User: The target is an ATP synthase F1 complex delta/epsilon subunit N-terminal domain-containing protein from Candidatus Acetothermia bacterium: MFQAVELEIIACDRVVFSAEVESISTRTPEGWLGILPHHAPAAFALGDAPLRIRTAEGERSFRVKNGIVQVSPMKVAILVDEIEEEHAP

The starting design is a 71-residue minibinder: SLEELVKEANKAGREILEETGDNAEKAAEAIAKFEDPILAAIIALVIGKKLGKKEDKEILKDVIIKEIQQQ

The predicted pose of the binder on its target:
């Protein structure tokens, strides 16, 4: 059974997303990064990158511009200049 | 609350820029004095967005990543 992790996505001017998620993935300059609940504390830079999250309701996809990922044992904070959710109509 | 933190970060970012101008290295030194890593990171992004240059944004992100690695 997957454990959830608390995810907060914060833009410069607003809180974009705050909920428990099952997984988080994004691309860093060094490659794809997957974050699971047991991930050790860490920080990563993001450029122009996809951000995918999986929730109990399904997958949500975003594109971010310039950001920082902060990983802690119980929570992930993603701080971004710009973010847009990608949907199919 | 996170909304209050965002407001605090925007105020601090403006104040730092008034003191340092467009000097990203001096702004990074000012940001490094904040103890709350989420607050410091939002400030860094606020300042980086206002400066607008990729090189400045990288300087500001690097200080945040280094600060978190020390904790």
């Amino acid at each position: 059974m997957f454990q959830a992790v608390e995810l907060e996505i914060i833009a410069c001017d607003r809180v974009v997303f705050s909920a428990e998620v099952e997984s988080i993935s994004t691309r860093t300059p060094e490659g794809w990064l997957g974050i699971l609940p047991h991930h050790a504390p860490a920080a990563f830079a993001l450029g122009d990158a996809p951000l995918r999250i999986r929730t109990a309701e399904g997958e949500r996809s975003f594109r971010v511009k310039n950001g920082i990922v902060q990983v802690s044992p119980m929570k992930v904070a993603i701080l971004v200049d710009e973010i847009e959710e990608e949907h199919a109509p | 609350s996170l909304e209050e933190l965002v407001k605090e970060a925007n105020k601090a970012g403006r104040e730092i820029l008034e003191e340092t101008g467009d000097n990203a290295e001096k702004a990074a030194e000012a940001i490094a004095k904040f103890e709350d890593p989420i607050l410091a990171a939002i400030i860094a992004l606020v300042i980086g967005k206002k400066l607008g240059k990729k090189e400045d944004k990288e300087i500001l992100k690097d200080v945040i990543i280094k600060e978190i690695q020390q904790q």

Where does it sit?

Reply: Its helices 1, 3 and 4 lie across the target's strands, covering hydrophobic I10, I68 and L79 and reaching polar N66, Q70 and D81. Every structure and binding outcome here is computed, not measured. Each mutant is built on and compared with the reference, the best design so far.

User: What does I42Q/L45I/E58L/I64M do?

Reply: Binder I42 and L45 cover target I10, L79 and V80, while E58 grazes target N66 and I64 meets target I68. The predicted loss is large. No reliable pose emerges, possibly because glutamine puts a polar group on a hydrophobic patch.

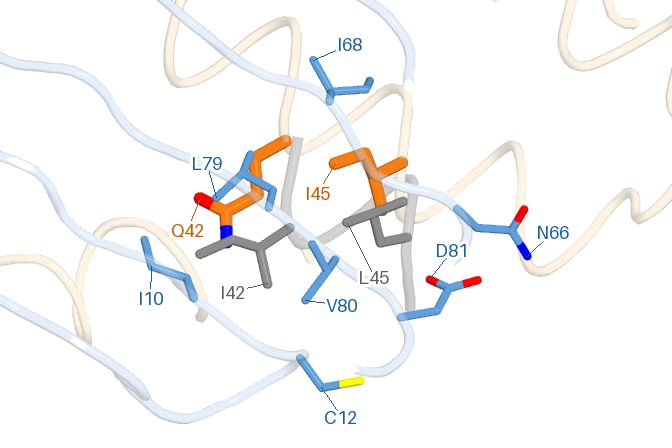
Binder L45I and I42Q near target I10, L79 and V80, with old side chains gray, new ones orange and target residues blue. Dashes in these pictures mark polar contacts in a single prediction; a bond that most other predictions lack is treated as absent in the text.

User: And E3I/A41Q/E58D?

Reply: Binder E3 touches target V15, A41 touches target L79, and E58 skims target N66. This is a far poorer predicted binder, with no dependable placement. Glutamine may be too long for position 41.

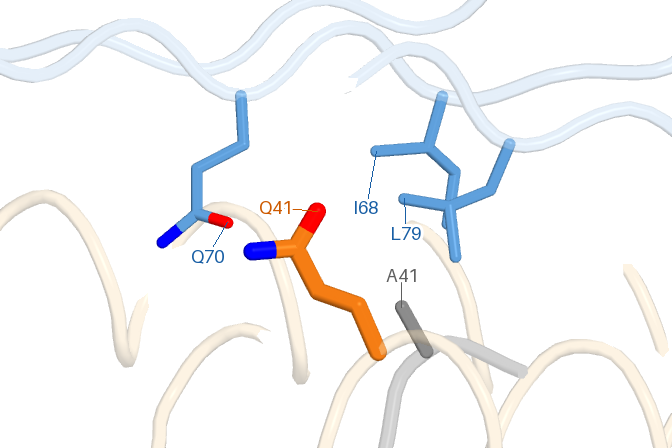
Binder A41Q beside target I68, Q70 and L79.

User: What about V6M/I38F/E58H/I68N?

Reply: Binder V6 meets target D13, I38 meets target A77, and E58 grazes target N66. Binder I68 rests on target A43 and Q70. The edits are predicted to destabilize the complex greatly. M6 adds target I10 and C12, and F38 adds target K75, but N68 loses target Q70. Binder N10's hydrogen bond to target C12 also goes, suggesting that the added bulk shifts helix 1.

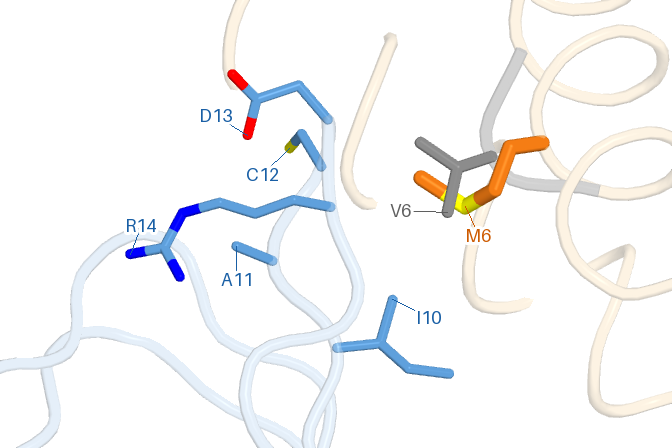
Binder V6M near target I10, C12 and D13.

User: How does E3Y/V6S/I42N/I65M fare?

Reply: Binder E3 and V6 touch target V15 and D13, I42 covers target I10 and L79, and I65 spans target A43 to A45. A large predicted loss follows, leaving the pose uncertain. Giving up hydrophobic side chains at 6 and 42 may contribute.

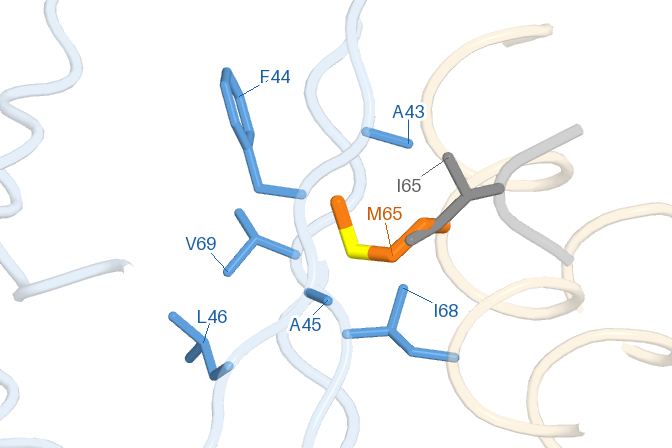
Binder I65M, laid onto the reference pose, near target A43, F44 and A45.

User: And A41L/V46E/K49R?

Reply: Binder A41 and V46 contact target L79 and C12, and K49 hydrogen-bonds to target D81's backbone. The mutant is a much poorer predicted binder. L41 reaches further and R49 forms a salt bridge with D81, but E46 leaves C12, and binder N10 and P37 lose their hydrogen bonds. Bulk or charge may unseat helix 3.

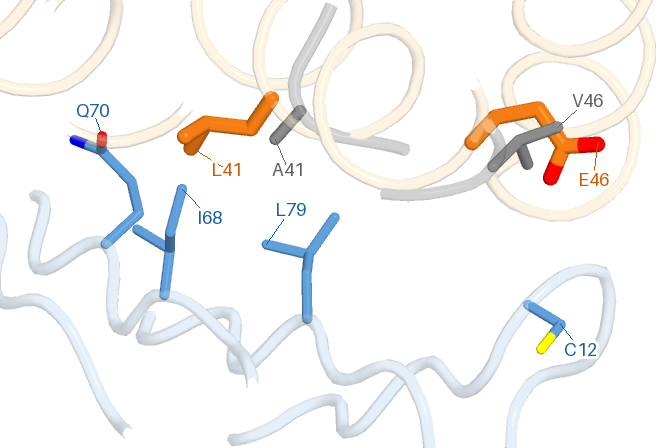
Binder A41L and V46E with target C12, Q70 and L79.

User: What happens with A41S/K57Y/K61A?

Reply: Binder A41 touches target L79, K57 pairs with target D81, and K61 hydrogen-bonds to the target's N66 and L46 backbone. The predicted loss is large. S41 gains a hydrogen bond to target Q70, but both lysines' polar links vanish, which probably costs more.

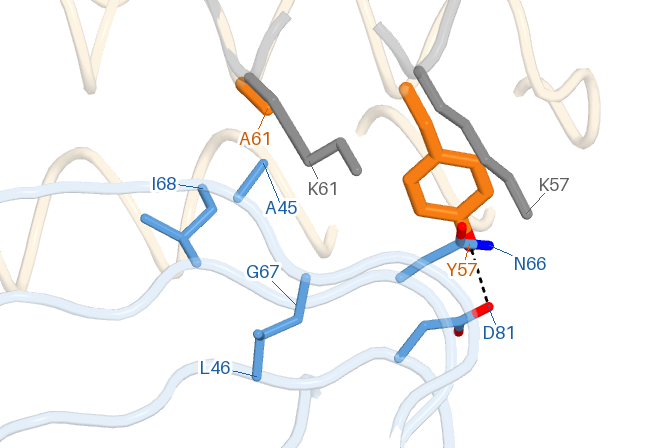
Binder K61A and K57Y near target L46, N66 and D81.

User: And L2I/E3A/A41L?

Reply: Binder L2 lies against target E8, I10 and V15, E3 against target V15, and A41 against target L79. This set is predicted to destabilize the complex severely. With no trustworthy pose, contacts cannot explain why.

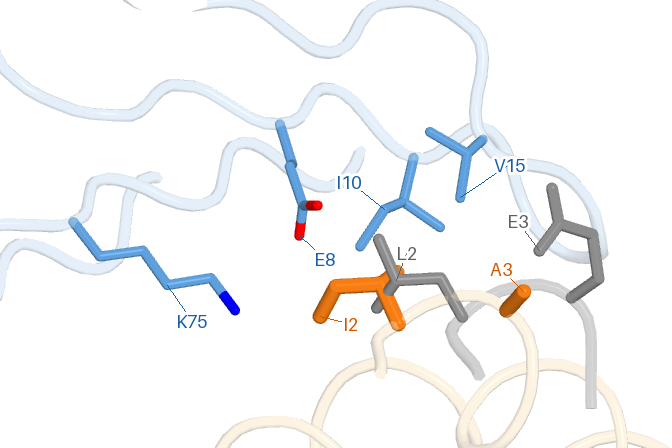
Binder L2I and E3A beside target E8, I10 and V15.

User: What about V6Y/I38W/L45N/K49Y?

Reply: Binder V6, I38 and K49 contact target D13, A77 and D81 respectively, and L45 covers target L79 and V80. The result is a far poorer predicted binder whose placement is unclear. Three aromatics may crowd the interface, while asparagine removes hydrophobic cover.

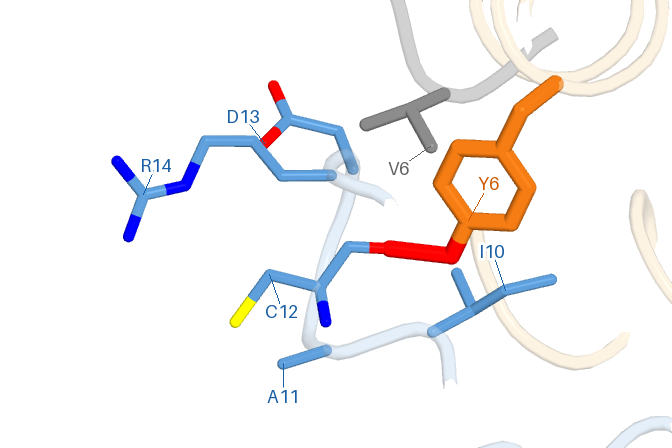
Binder V6Y near target I10, C12 and D13.

User: And I38L/V46M/K49E/K61I?

Reply: Binder I38 and V46 touch target A77 and C12, K49 bonds to target D81, and K61 to target L46 and N66. There is a large predicted loss and no convincing pose. Glutamate may repel D81, and isoleucine cannot replace lysine's hydrogen bonds.

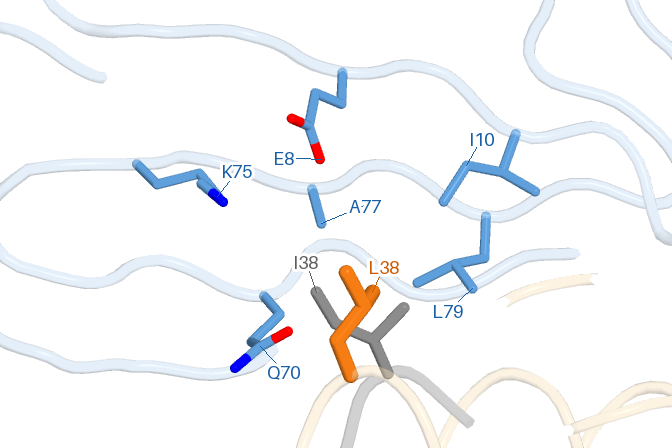
Binder I38L near target K75, A77 and L79.

User: How does I38E/A41S/Q69N fare?

Reply: Binder I38 and A41 touch target A77 and L79, while Q69 has no lasting contact. This is a better predicted binder and becomes the reference. E38 forms a salt bridge with target K75, despite the like charge of target E8 nearby. S41 hydrogen-bonds to target Q70, and N69 to target A43's backbone. These polar links plausibly help, though no edit is isolated.

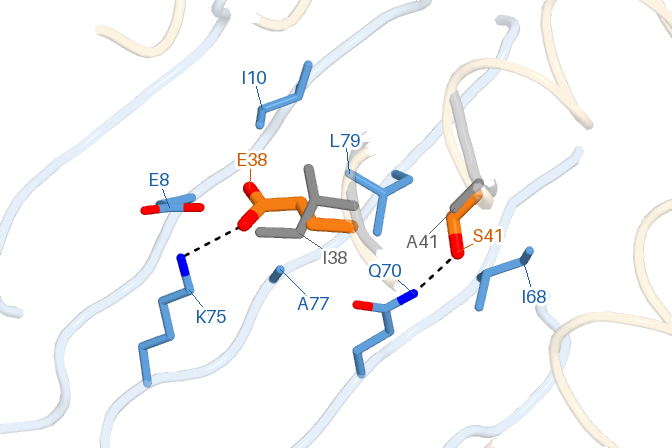
Binder I38E and A41S with target E8, Q70 and K75.

User: What about I42F/V46I/K49E/N69Q?

Reply: Binder I42 covers target I10 and L79, V46 meets target C12, and K49 and N69 bond to the target backbone at D81 and A43. The predicted loss is large, and the pose unresolved. Crowding at 42 or repulsion between E49 and target D81 could be responsible.

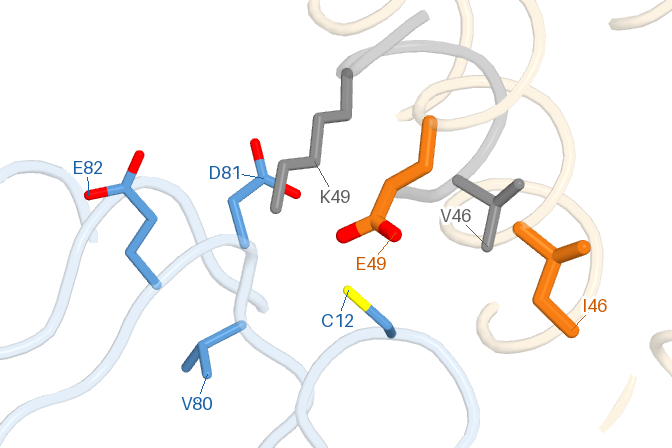
Binder K49E and V46I near target C12, D81 and E82.

User: And L2F/E3Y/E38L?

Reply: Binder L2 touches target E8 and V15, E3 touches target V15, and E38 pairs with target K75. The edits are predicted to destabilize the complex sharply. F2 adds target I10 and K75, Y3 disengages, and L38 meets target L79. The extra packing may not repay the missing salt bridge.

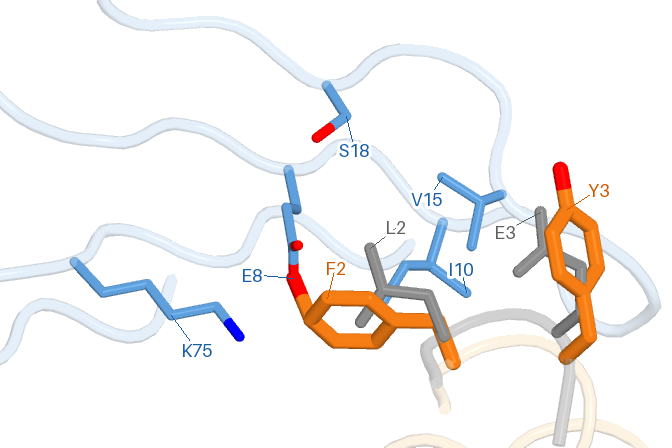
Binder L2F and E3Y near target E8, I10, V15 and K75.

User: What does P37V/K57R/K61M/I65V do?

Reply: Binder P37's backbone bonds to target Q70, K57 pairs with target D81, K61 bonds to target L46 and N66, and I65 spans target A43 to A45. It gives a much poorer predicted binder. R57 keeps the salt bridge, but M61 loses steady contact and both valines only brush the target. Losing K61's hydrogen bonds may loosen helix 4.

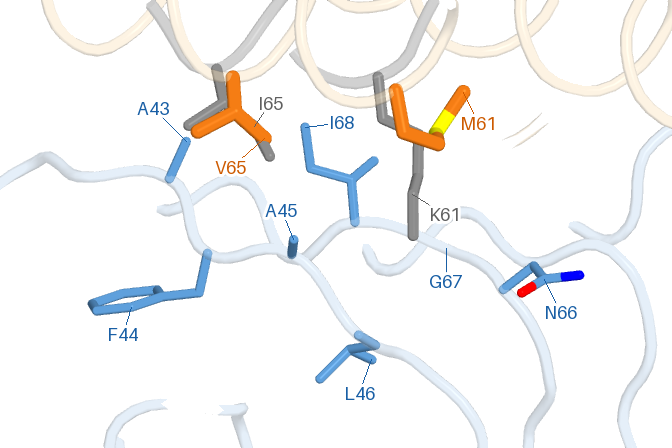
Binder K61M and I65V near target A45, L46, N66 and I68.

User: And L2A/K54P/K57M?

Reply: Binder L2 touches target E8 and V15, K54 has no regular partner, and K57 pairs with target D81. Predicted binding is about unchanged, so the reference stays. A2 meets target I10 and V15, and M57 rests against D81. Binder K49 now forms a salt bridge with D81, perhaps compensating.

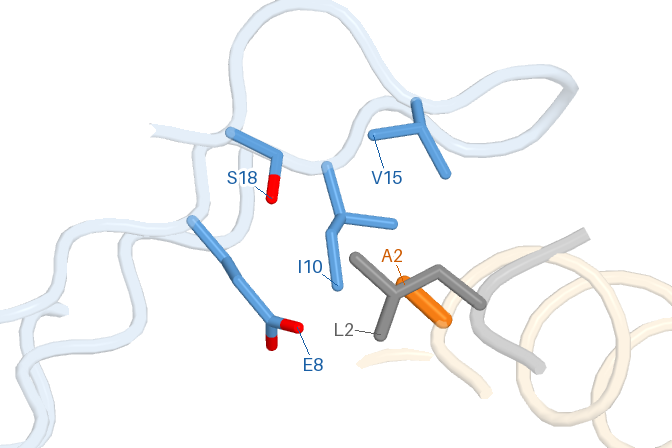
Binder L2A beside target E8, I10 and V15.

User: What about S41G/I42Y/I64Y/N69V?

Reply: Binder S41 and N69 bond to target Q70 and A43, I42 covers target I10 and L79, and I64 meets target I68. A large predicted loss results. Y42 keeps its partners and Y64 bonds to Q70, but the hydrogen bonds at 41 and 69 disappear, as do binder I68's contacts. The tyrosines may wedge the surfaces apart.

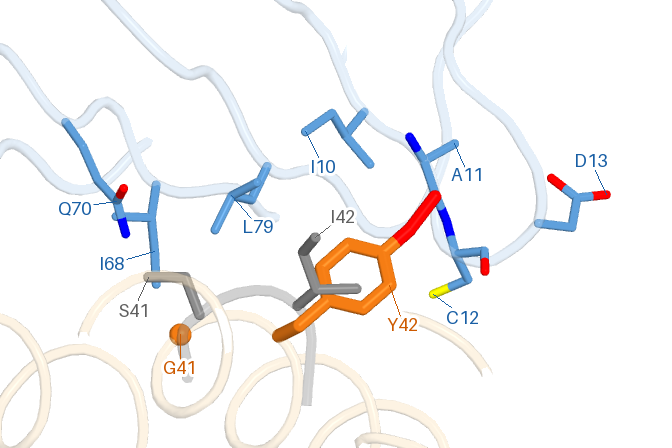
Binder I42Y and S41G near target I10, Q70 and L79.

User: And E3F/E38W/I65W?

Reply: Binder E3 touches target V15, E38 pairs with target K75, and I65 spans target A43 to A45. This is a far poorer predicted binder, lacking a credible pose. Tryptophan cannot make the salt bridge and may be too bulky at either site.

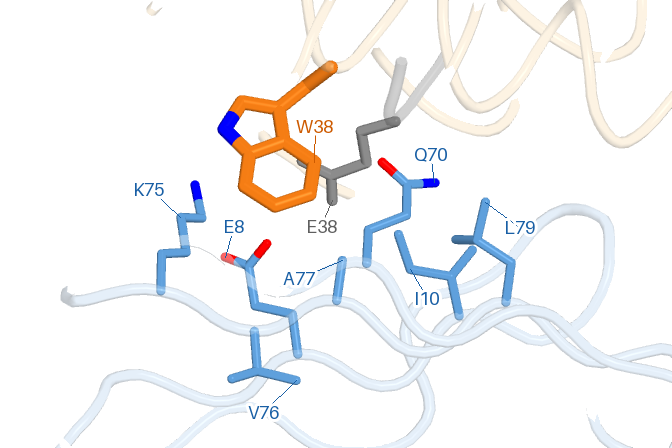
Binder E38W near target E8, K75 and A77.

User: What happens with P37S/K57M/D62S/I65V?

Reply: Binder P37's backbone bonds to target Q70, K57 pairs with target D81, D62 has no stable contact, and I65 spans target A43 to A45. The edits are predicted to stabilize the complex, making this the reference. S37 adds a side-chain hydrogen bond to Q70, M57 lies against target N66 and D81, S62 stays free, and V65 keeps isoleucine's partners. Binder S41 and L45 now reach target I68, so helix 3 may sit more snugly, though the credit belongs to the whole set.

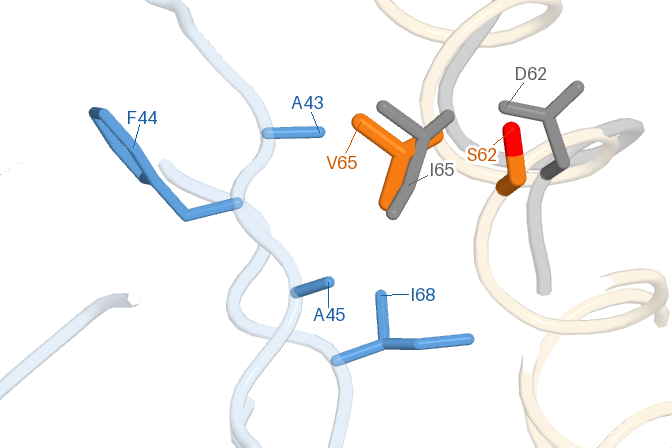
Binder I65V and D62S with target A43, F44 and A45.

User: And E38N/K49W/N69L?

Reply: Binder E38 pairs with target K75, K49 with target D81 and E82, and N69 bonds to target A43's backbone. The predicted loss is large. No firm pose remains, plausibly because the new side chains cannot make those links.

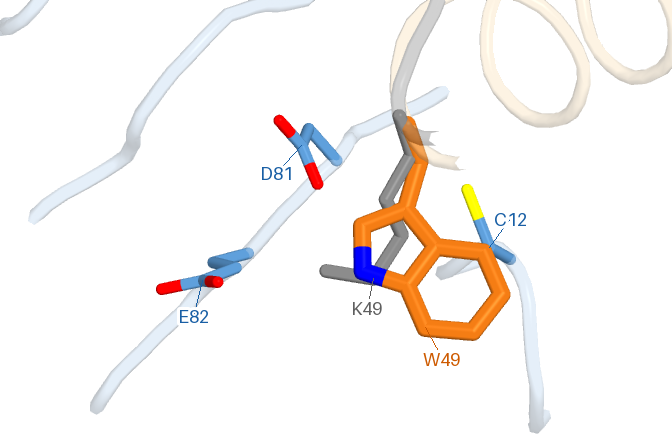
Binder K49W, laid onto the reference pose, near target C12, D81 and E82.

User: How does E3Q/K49Y/V65A fare?

Reply: Binder E3 touches target V15, K49 pairs with target D81 and E82, and V65 spans target A43 to A45. These edits are predicted to destabilize the complex greatly, and the placement is unreliable. Tyrosine lacks lysine's charge, and alanine may be too small to pack well.

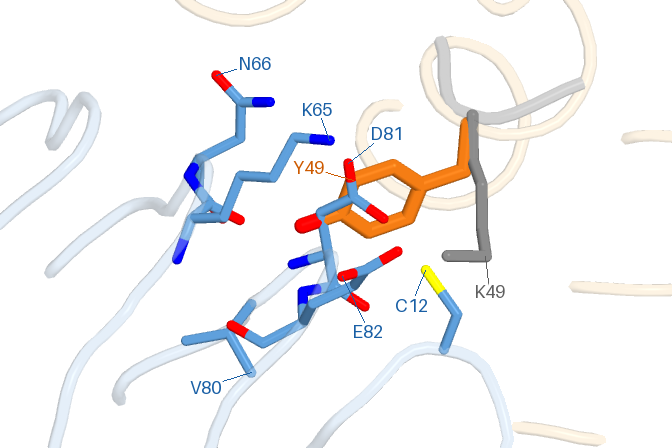
Binder K49Y, laid onto the reference pose, near target C12, D81 and E82.

User: Which design is best overall?

Reply: The one carrying I38E/A41S/Q69N and P37S/K57M/D62S/I65V is a far better predicted binder than the start, with a confidently modelled interface: SLEELVKEANKAGREILEETGDNAEKAAEAIAKFEDSELASIIALVIGKKLGKKEDMEILKSVIVKEINQQ

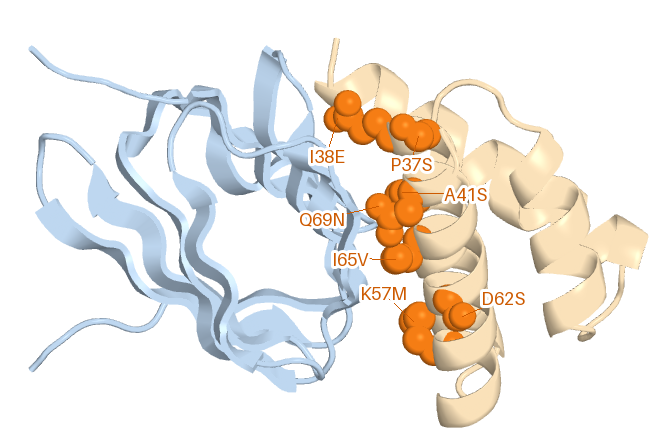
The final complex, with the target pale blue, the binder pale orange and side chains changed from the start as orange spheres.

User: What does this target want from a binder?

Reply: Since edits come in groups, preferences at single positions are inferences. The predictions favor a medium-sized aliphatic center: binder I42 and L45 over target I10, L79 and V80, V46 on target C12, and I64 on target I68. Valine or isoleucine at binder 65 suits target A43 to A45.

Around that center they favor matched polar groups. Serines at binder 37 and 41 bond to target Q70, glutamate at 38 pairs with target K75, and asparagine at 69 reaches target A43's backbone. Binder K49 suits the target's acidic D81 and E82, and binder K61 bonds to target N66 and L46, whereas position 57 accepts methionine.

They disfavor polar or aromatic replacements at binder 42, bulky side chains at 41, aromatics at 38, and replacing the lysine at 49 or 61.